Researcher: Which surface does this 93-residue minibinder cover on its target, an actinomycete transcriptional regulator?

Target: MAADEPRPAPPGAGYAANRPYFVADTLDDLHGPTSGVVHLDARLDWSGEPVYDLDDPIELAYLYEVVLREGSRHEEFARWLDRPTLIRLWPTLFLPARVRALWERTFPVLAHEAPRTAAAG

Starting binder: GFEEKVKKIDTLNDFKEVAYDLEDYLEENGDDKEKALEVSILILKRLKELIEAGNKEARFIKQAGFEFPMELLENDEEKRKRFIKAFNYYFGN

Structure prediction before any mutation:
Amino acid sequence: MAADEPRPAPPGAGYAANRPYFVADTLDDLHGPTSGVVHLDARLDWSGEPVYDLDDPIELAYLYEVVLREGSRHEEFARWLDRPTLIRLWPTLFLPARVRALWERTFPVLAHEAPRTAAAG
Amino acid sequence: GFEEKVKKIDTLNDFKEVAYDLEDYLEENGDDKEKALEVSILILKRLKELIEAGNKEARFIKQAGFEFPMELLENDEEKRKRFIKAFNYYFGN
């Protein structure tokens, strides 16, 4: 059972076979920018244009989606996310089910306001 | 089916609806990863069309359009490699 089983991370990992997701330590430290133009680290945004106008609701929401999927440390979440903004946007963000479940289990305030999508019929 | 839904993708919400429908399909149909790969590649083709047309939401969907299929194809290296090749064909050239 221990040999040749793909439960450990290494077997077959050209890309991470079980992509890890992370969560902030606390929402109380989330004081990221809420307006203006920001430049996200290239580590978090590999699309080649890491510039976001937070005054555009589409770009604001997308920034949150990228940080929530790609962030790996509390400091990254605290740098880019704002607590009231995160709570407001949460119901409409497109997120992997594992990310949504992890954050909602850790921070129940998110679960109380979370329909699946704002546009879902 | 999915081909018709993908052709209608114009916004992030349209993409989300197709993504959720595909997840439902997979739960109901034995985690048919060949279908997941097929639909994911159709989405890439549609995203390229939207980018070429200047659609302002398409560039924001591009990263999600890579990441979501990679999640669906978790633990299937062969299909992940095929998806990556398709992605590079549409966006790496």

Modeller: A patch of helices and loops, where the target's aromatic W46, Y62 and F94 lie among charged residues such as R19, E65 and R69. The structures and binding changes here are all computed, not measured.

Researcher: What is the expected effect of E to S at binder position 17?

Modeller: Binding is likely comparable. Neither side chain steadily touches the target, so E17 stays.

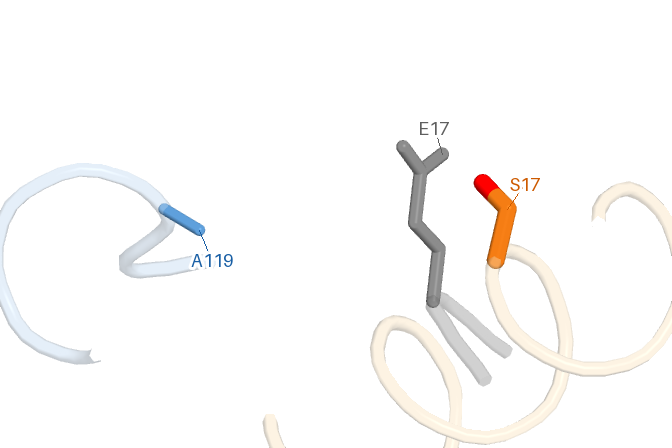
E to S at position 17 near target A119, with the old side chain gray, the new orange and the target blue. The close-ups each come from a single predicted structure, whose polar contacts are dashed; some don't hold up in repeat predictions, and the text doesn't count them.

Researcher: Would F to M at position 60 with A to H at position 64 beat the starting design?

Modeller: Most likely, yes, and both carry forward. In the binder's fourth helix, M60 keeps target Y62, trading Y52 and E59 for I58. H64 retains alanine's contact with target F94, adds Y62, and hydrogen-bonds to E65 and R69. Binder R59 also gains target Y52. Histidine's polar ring plausibly suits this mixed surface, though neither replacement is isolated.

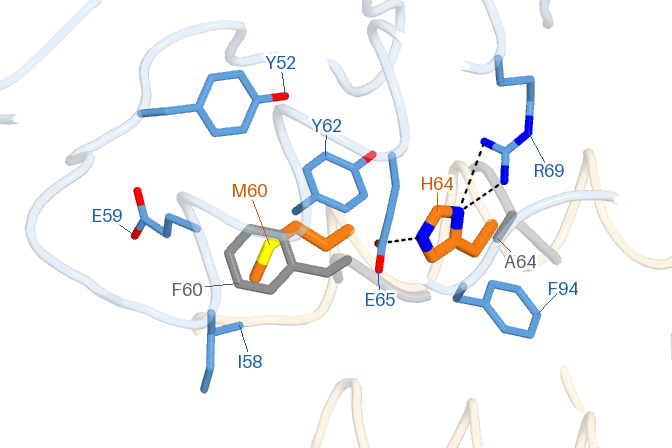
F to M at position 60 and A to H at position 64, with target Y62, E65, R69 and F94.

Researcher: What's the outcome of Q to G at position 63?

Modeller: A predicted improvement, which is kept. Glutamine's hydrogen bonds to the target's W46 and S47 backbone disappear, but glycine's backbone bonds to target R69, and binder R59 gains a salt bridge with target E59. Removing the side chain may let the helix settle closer.

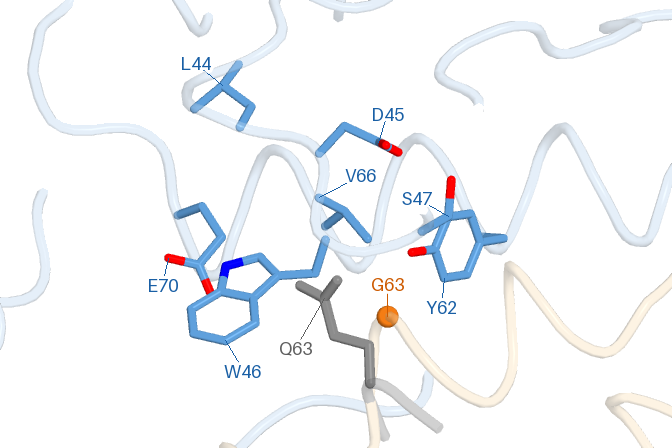
Q to G at position 63, with target W46, S47 and Y62.

Researcher: Does Y to A at position 20 make the binder less sticky?

Modeller: Yes, by prediction, so Y20 stays. From the second helix, tyrosine rests against target F94, which alanine seems too short to reach.

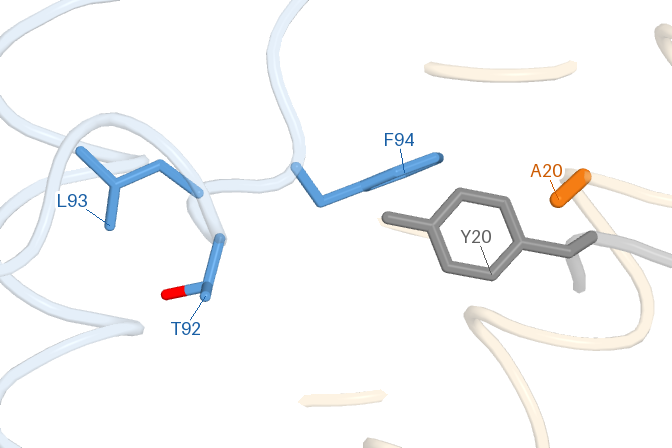
Y to A at position 20, with target L93 and F94.

Researcher: Would Y to A at position 20 plus F to L at position 68 loosen its grip?

Modeller: Yes, the modelled grip loosens greatly. Both positions lose target F94, and the binder shifts. This is worse than the alanine alone, suggesting that leucine cannot stand in for the F68 ring.

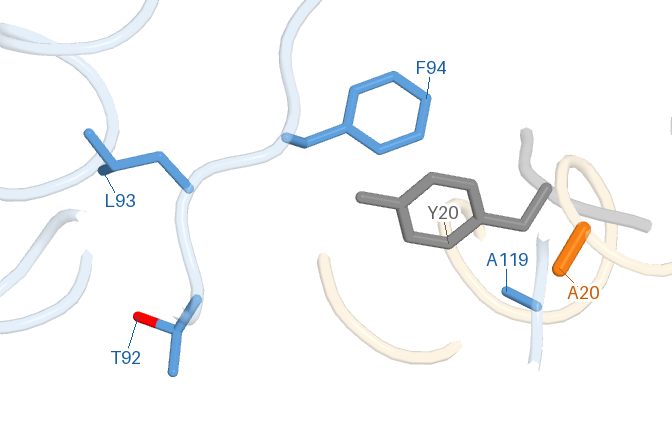
Y to A at position 20 in this variant, with target L93 and F94.

Researcher: How would you classify R to A at position 59, F to Y at position 68 and N to Y at position 75?

Modeller: Strongly detrimental to predicted affinity, with no reliable placement of the binder. Alanine cannot supply R59's salt bridge or its hydrogen bonds to the target's E49 and V51 backbone. Tyrosine adds a hydroxyl where F68 meets target F94, while N75 has no steady partner to lose. The blame cannot be divided.

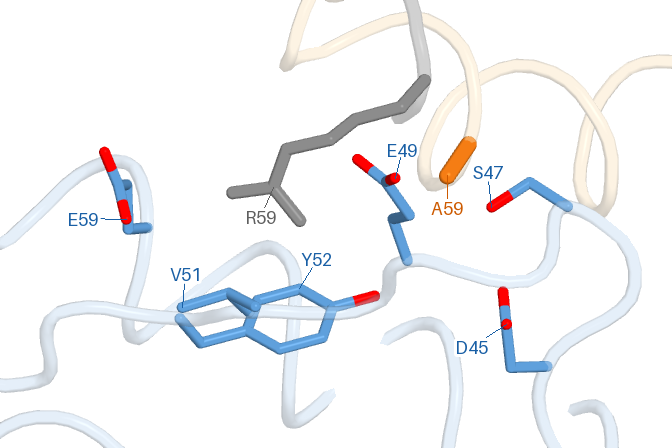
R to A at position 59, with target E49, V51, Y52 and E59.

Researcher: What is expected from E to L at position 23, E to Q at position 67 and E to R at position 74?

Modeller: Binding likely improves on the best design so far, and all three carry forward. Q67 swaps a salt bridge with target R19 for a hydrogen bond, adds contact with W46, and removes a negative charge beside target E70, perhaps easing repulsion. R74 now lies against target R98 despite their like charges, and binder E71 gains a salt bridge to R98. Position 23 stays out of contact. Credit belongs to the set.

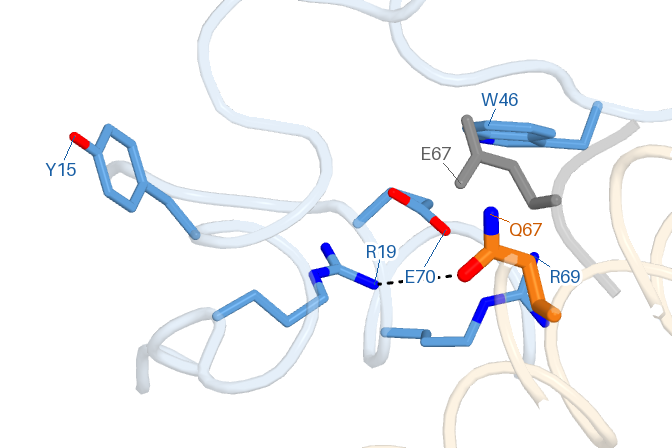
E to Q at position 67, with target R19, W46, R69 and E70.

Researcher: Would R to Y at position 59 with G to V at position 92 beat the best design so far?

Modeller: Probably not; it should fall far short, with no dependable binding arrangement. G92 has no steady contact, so I suspect the lost arginine, whose charge pairs with target E59.

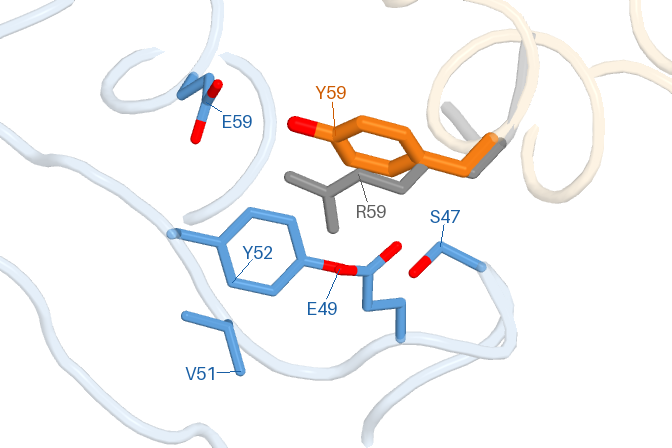
R to Y at position 59, overlaid on the earlier pose, with target E49, Y52 and E59.

Researcher: What comes of Q to V at position 67?

Modeller: A reduction in predicted binding. Valine touches target Y15 and R69, but loses W46 and cannot hydrogen-bond to R19. Binder R59 also loses its salt bridge. A longer, polar side chain seems to fit better.

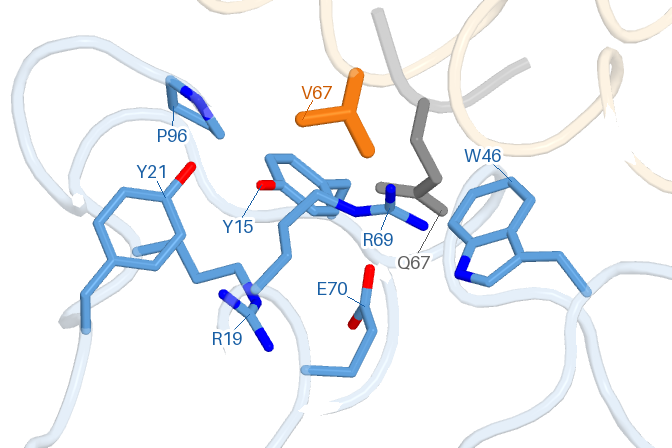
Q to V at position 67, with target Y15, R19, W46 and R69.

Researcher: Is it less sticky with N to E at position 75, R to G at position 80 and N to K at position 88?

Modeller: Yes, far less in the prediction, which finds no convincing placement. N75 only grazes target N18, and N88 has no steady partner. Glycine removes the side chain that meets target A17 and may weaken the binder's fifth helix, but its share is uncertain.

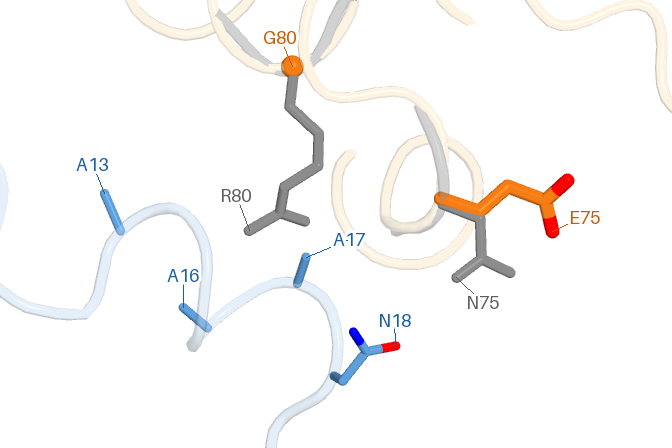
R to G at position 80 and N to E at position 75, overlaid on the earlier pose, with target A17 and N18.

Researcher: Would it lose grip with Y to V at position 20 and R to I at position 80?

Modeller: Yes, the computed grip is much looser, and the binder sits differently. Valine touches target F94 and L95, while isoleucine loses A17. These shorter, branched side chains may not support the earlier arrangement.

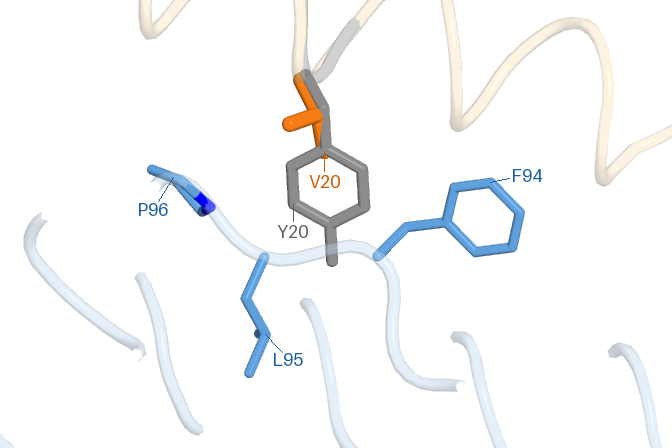
Y to V at position 20, the old binder overlaid on the new pose, with target F94 and L95.

Researcher: Are Y to E at position 20 and M to F at position 60 enhancing, neutral or detrimental?

Modeller: Detrimental, as modelled. Glutamate, a poor match for a nonpolar ring, loses target F94. Phenylalanine trades target I58 for Y52, which binder R59 stops touching, so the two may compete. Either replacement could be responsible.

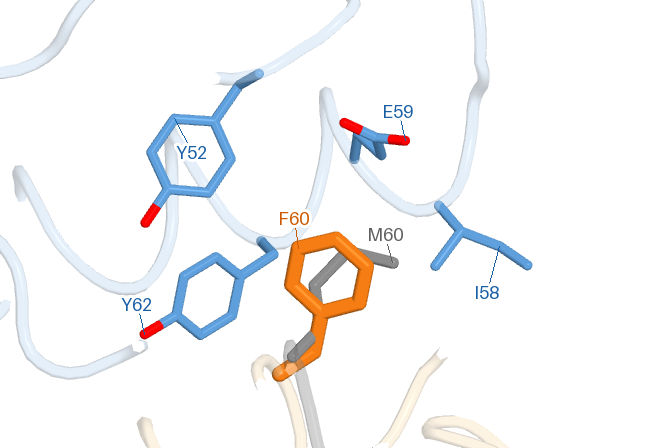
M to F at position 60, with target Y52, I58, E59 and Y62.

Researcher: What do you expect from G to A at position 63 with F to S at position 68?

Modeller: Binding is likely much impaired, and the binder's placement is unresolved. Serine removes a ring from target F94, and alanine may crowd the spot where glycine skims target W46, Y62 and R69.

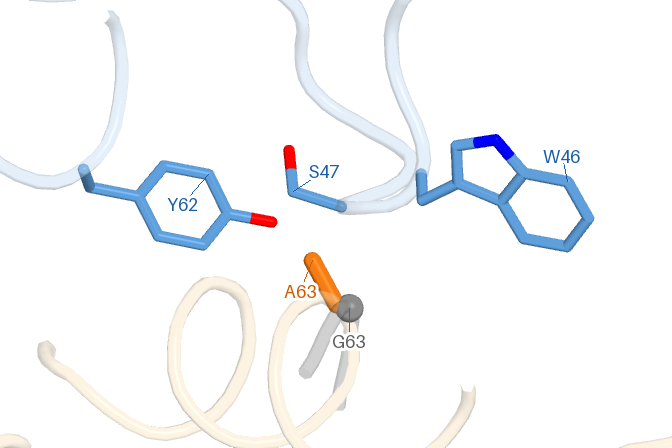
G to A at position 63, overlaid on the earlier pose, with target W46, S47 and Y62.

Researcher: Would R to Y at position 74 with N to H at position 88 beat the best design so far?

Modeller: Probably not; it should fall short. Tyrosine keeps contact with target R98 without the like charge, and position 88 stays out of contact. The contacts don't explain this loss.

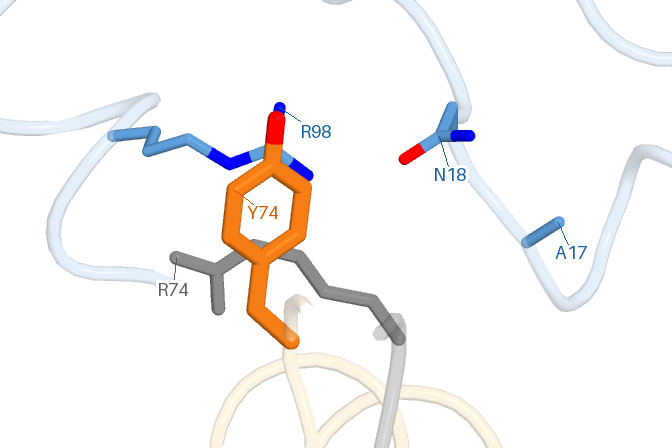
R to Y at position 74, with target N18 and R98.

Researcher: What results from R to K at position 59, Q to G at position 67 and G to S at position 92?

Modeller: A predicted reduction. Lysine keeps the hydrogen bonds to the target's E49 and V51 backbone but misses the salt bridge to E59. Glycine gives up target R19 and W46, and position 92 remains unengaged. Either loss could matter.

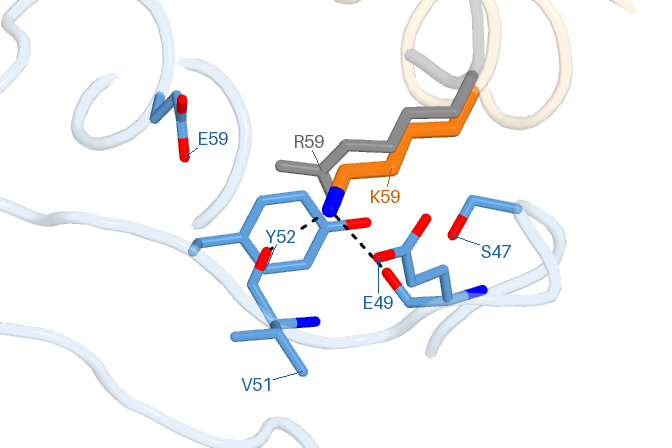
R to K at position 59, with target E49, V51, Y52 and E59.

Researcher: Does G to F at position 92 make it less sticky?

Modeller: No, it is predicted to be about equally sticky, so G92 stays. Neither residue steadily contacts the target from this terminal loop.

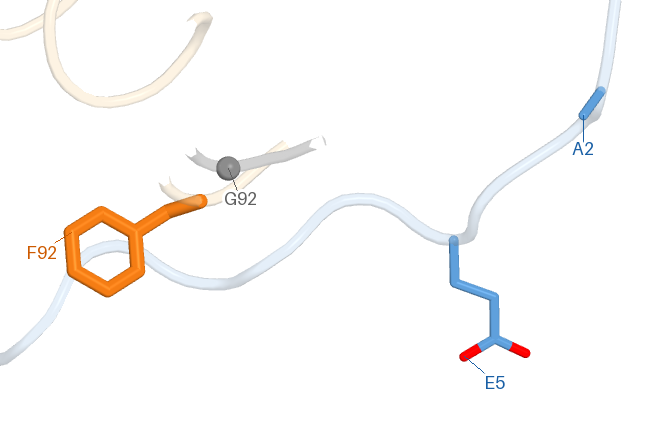
G to F at position 92, with target A2 and E5.

Researcher: Would R to F at position 59, M to A at position 60 and E to Q at position 77 loosen its grip?

Modeller: Yes, the expected grip loosens greatly, with no trustworthy placement. Phenylalanine cannot make arginine's polar bonds, and alanine offers less surface to target I58 and Y62. E77 has no steady contact, so those two are the likelier causes.

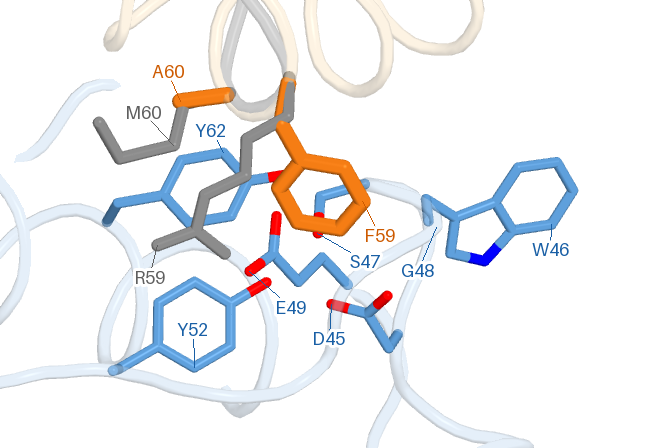
R to F at position 59 and M to A at position 60, overlaid on the earlier pose, with target E49, Y52 and Y62.

Researcher: Which design is best overall?

Modeller: The one carrying L23, M60, G63, H64, Q67 and R74. Its interface is confidently modelled, and its predicted binding far exceeds the start.

Final binder: GFEEKVKKIDTLNDFKEVAYDLLDYLEENGDDKEKALEVSILILKRLKELIEAGNKEARMIKGHGFQFPMELLRNDEEKRKRFIKAFNYYFGN

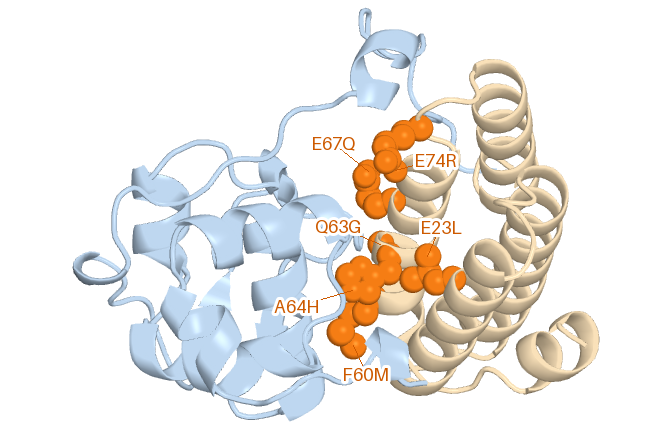
The final complex, target pale blue and binder pale orange, with side chains that differ from the start as orange spheres.

Researcher: What does this target want from a binder?

Modeller: The predictions favor surrounding target F94 with binder F15, A19, Y20 and F68, keeping rings at 20 and 68. They favor arginine at 59, reaching both the target's backbone and its E59, and glycine at 63. Polar partners suit the charged target residues: binder K16 for E65, H64 for E65 and R69, Q67 for R19, and E71 for R98.

Binder M60, R74 and R80 also look worth keeping, though their evidence comes from combined replacements. The predictions argue against trimming the rings around target F94, replacing binder R59, or putting a short, nonpolar side chain at 67. The lone replacements at 17 and 92, outside the contact area, change little.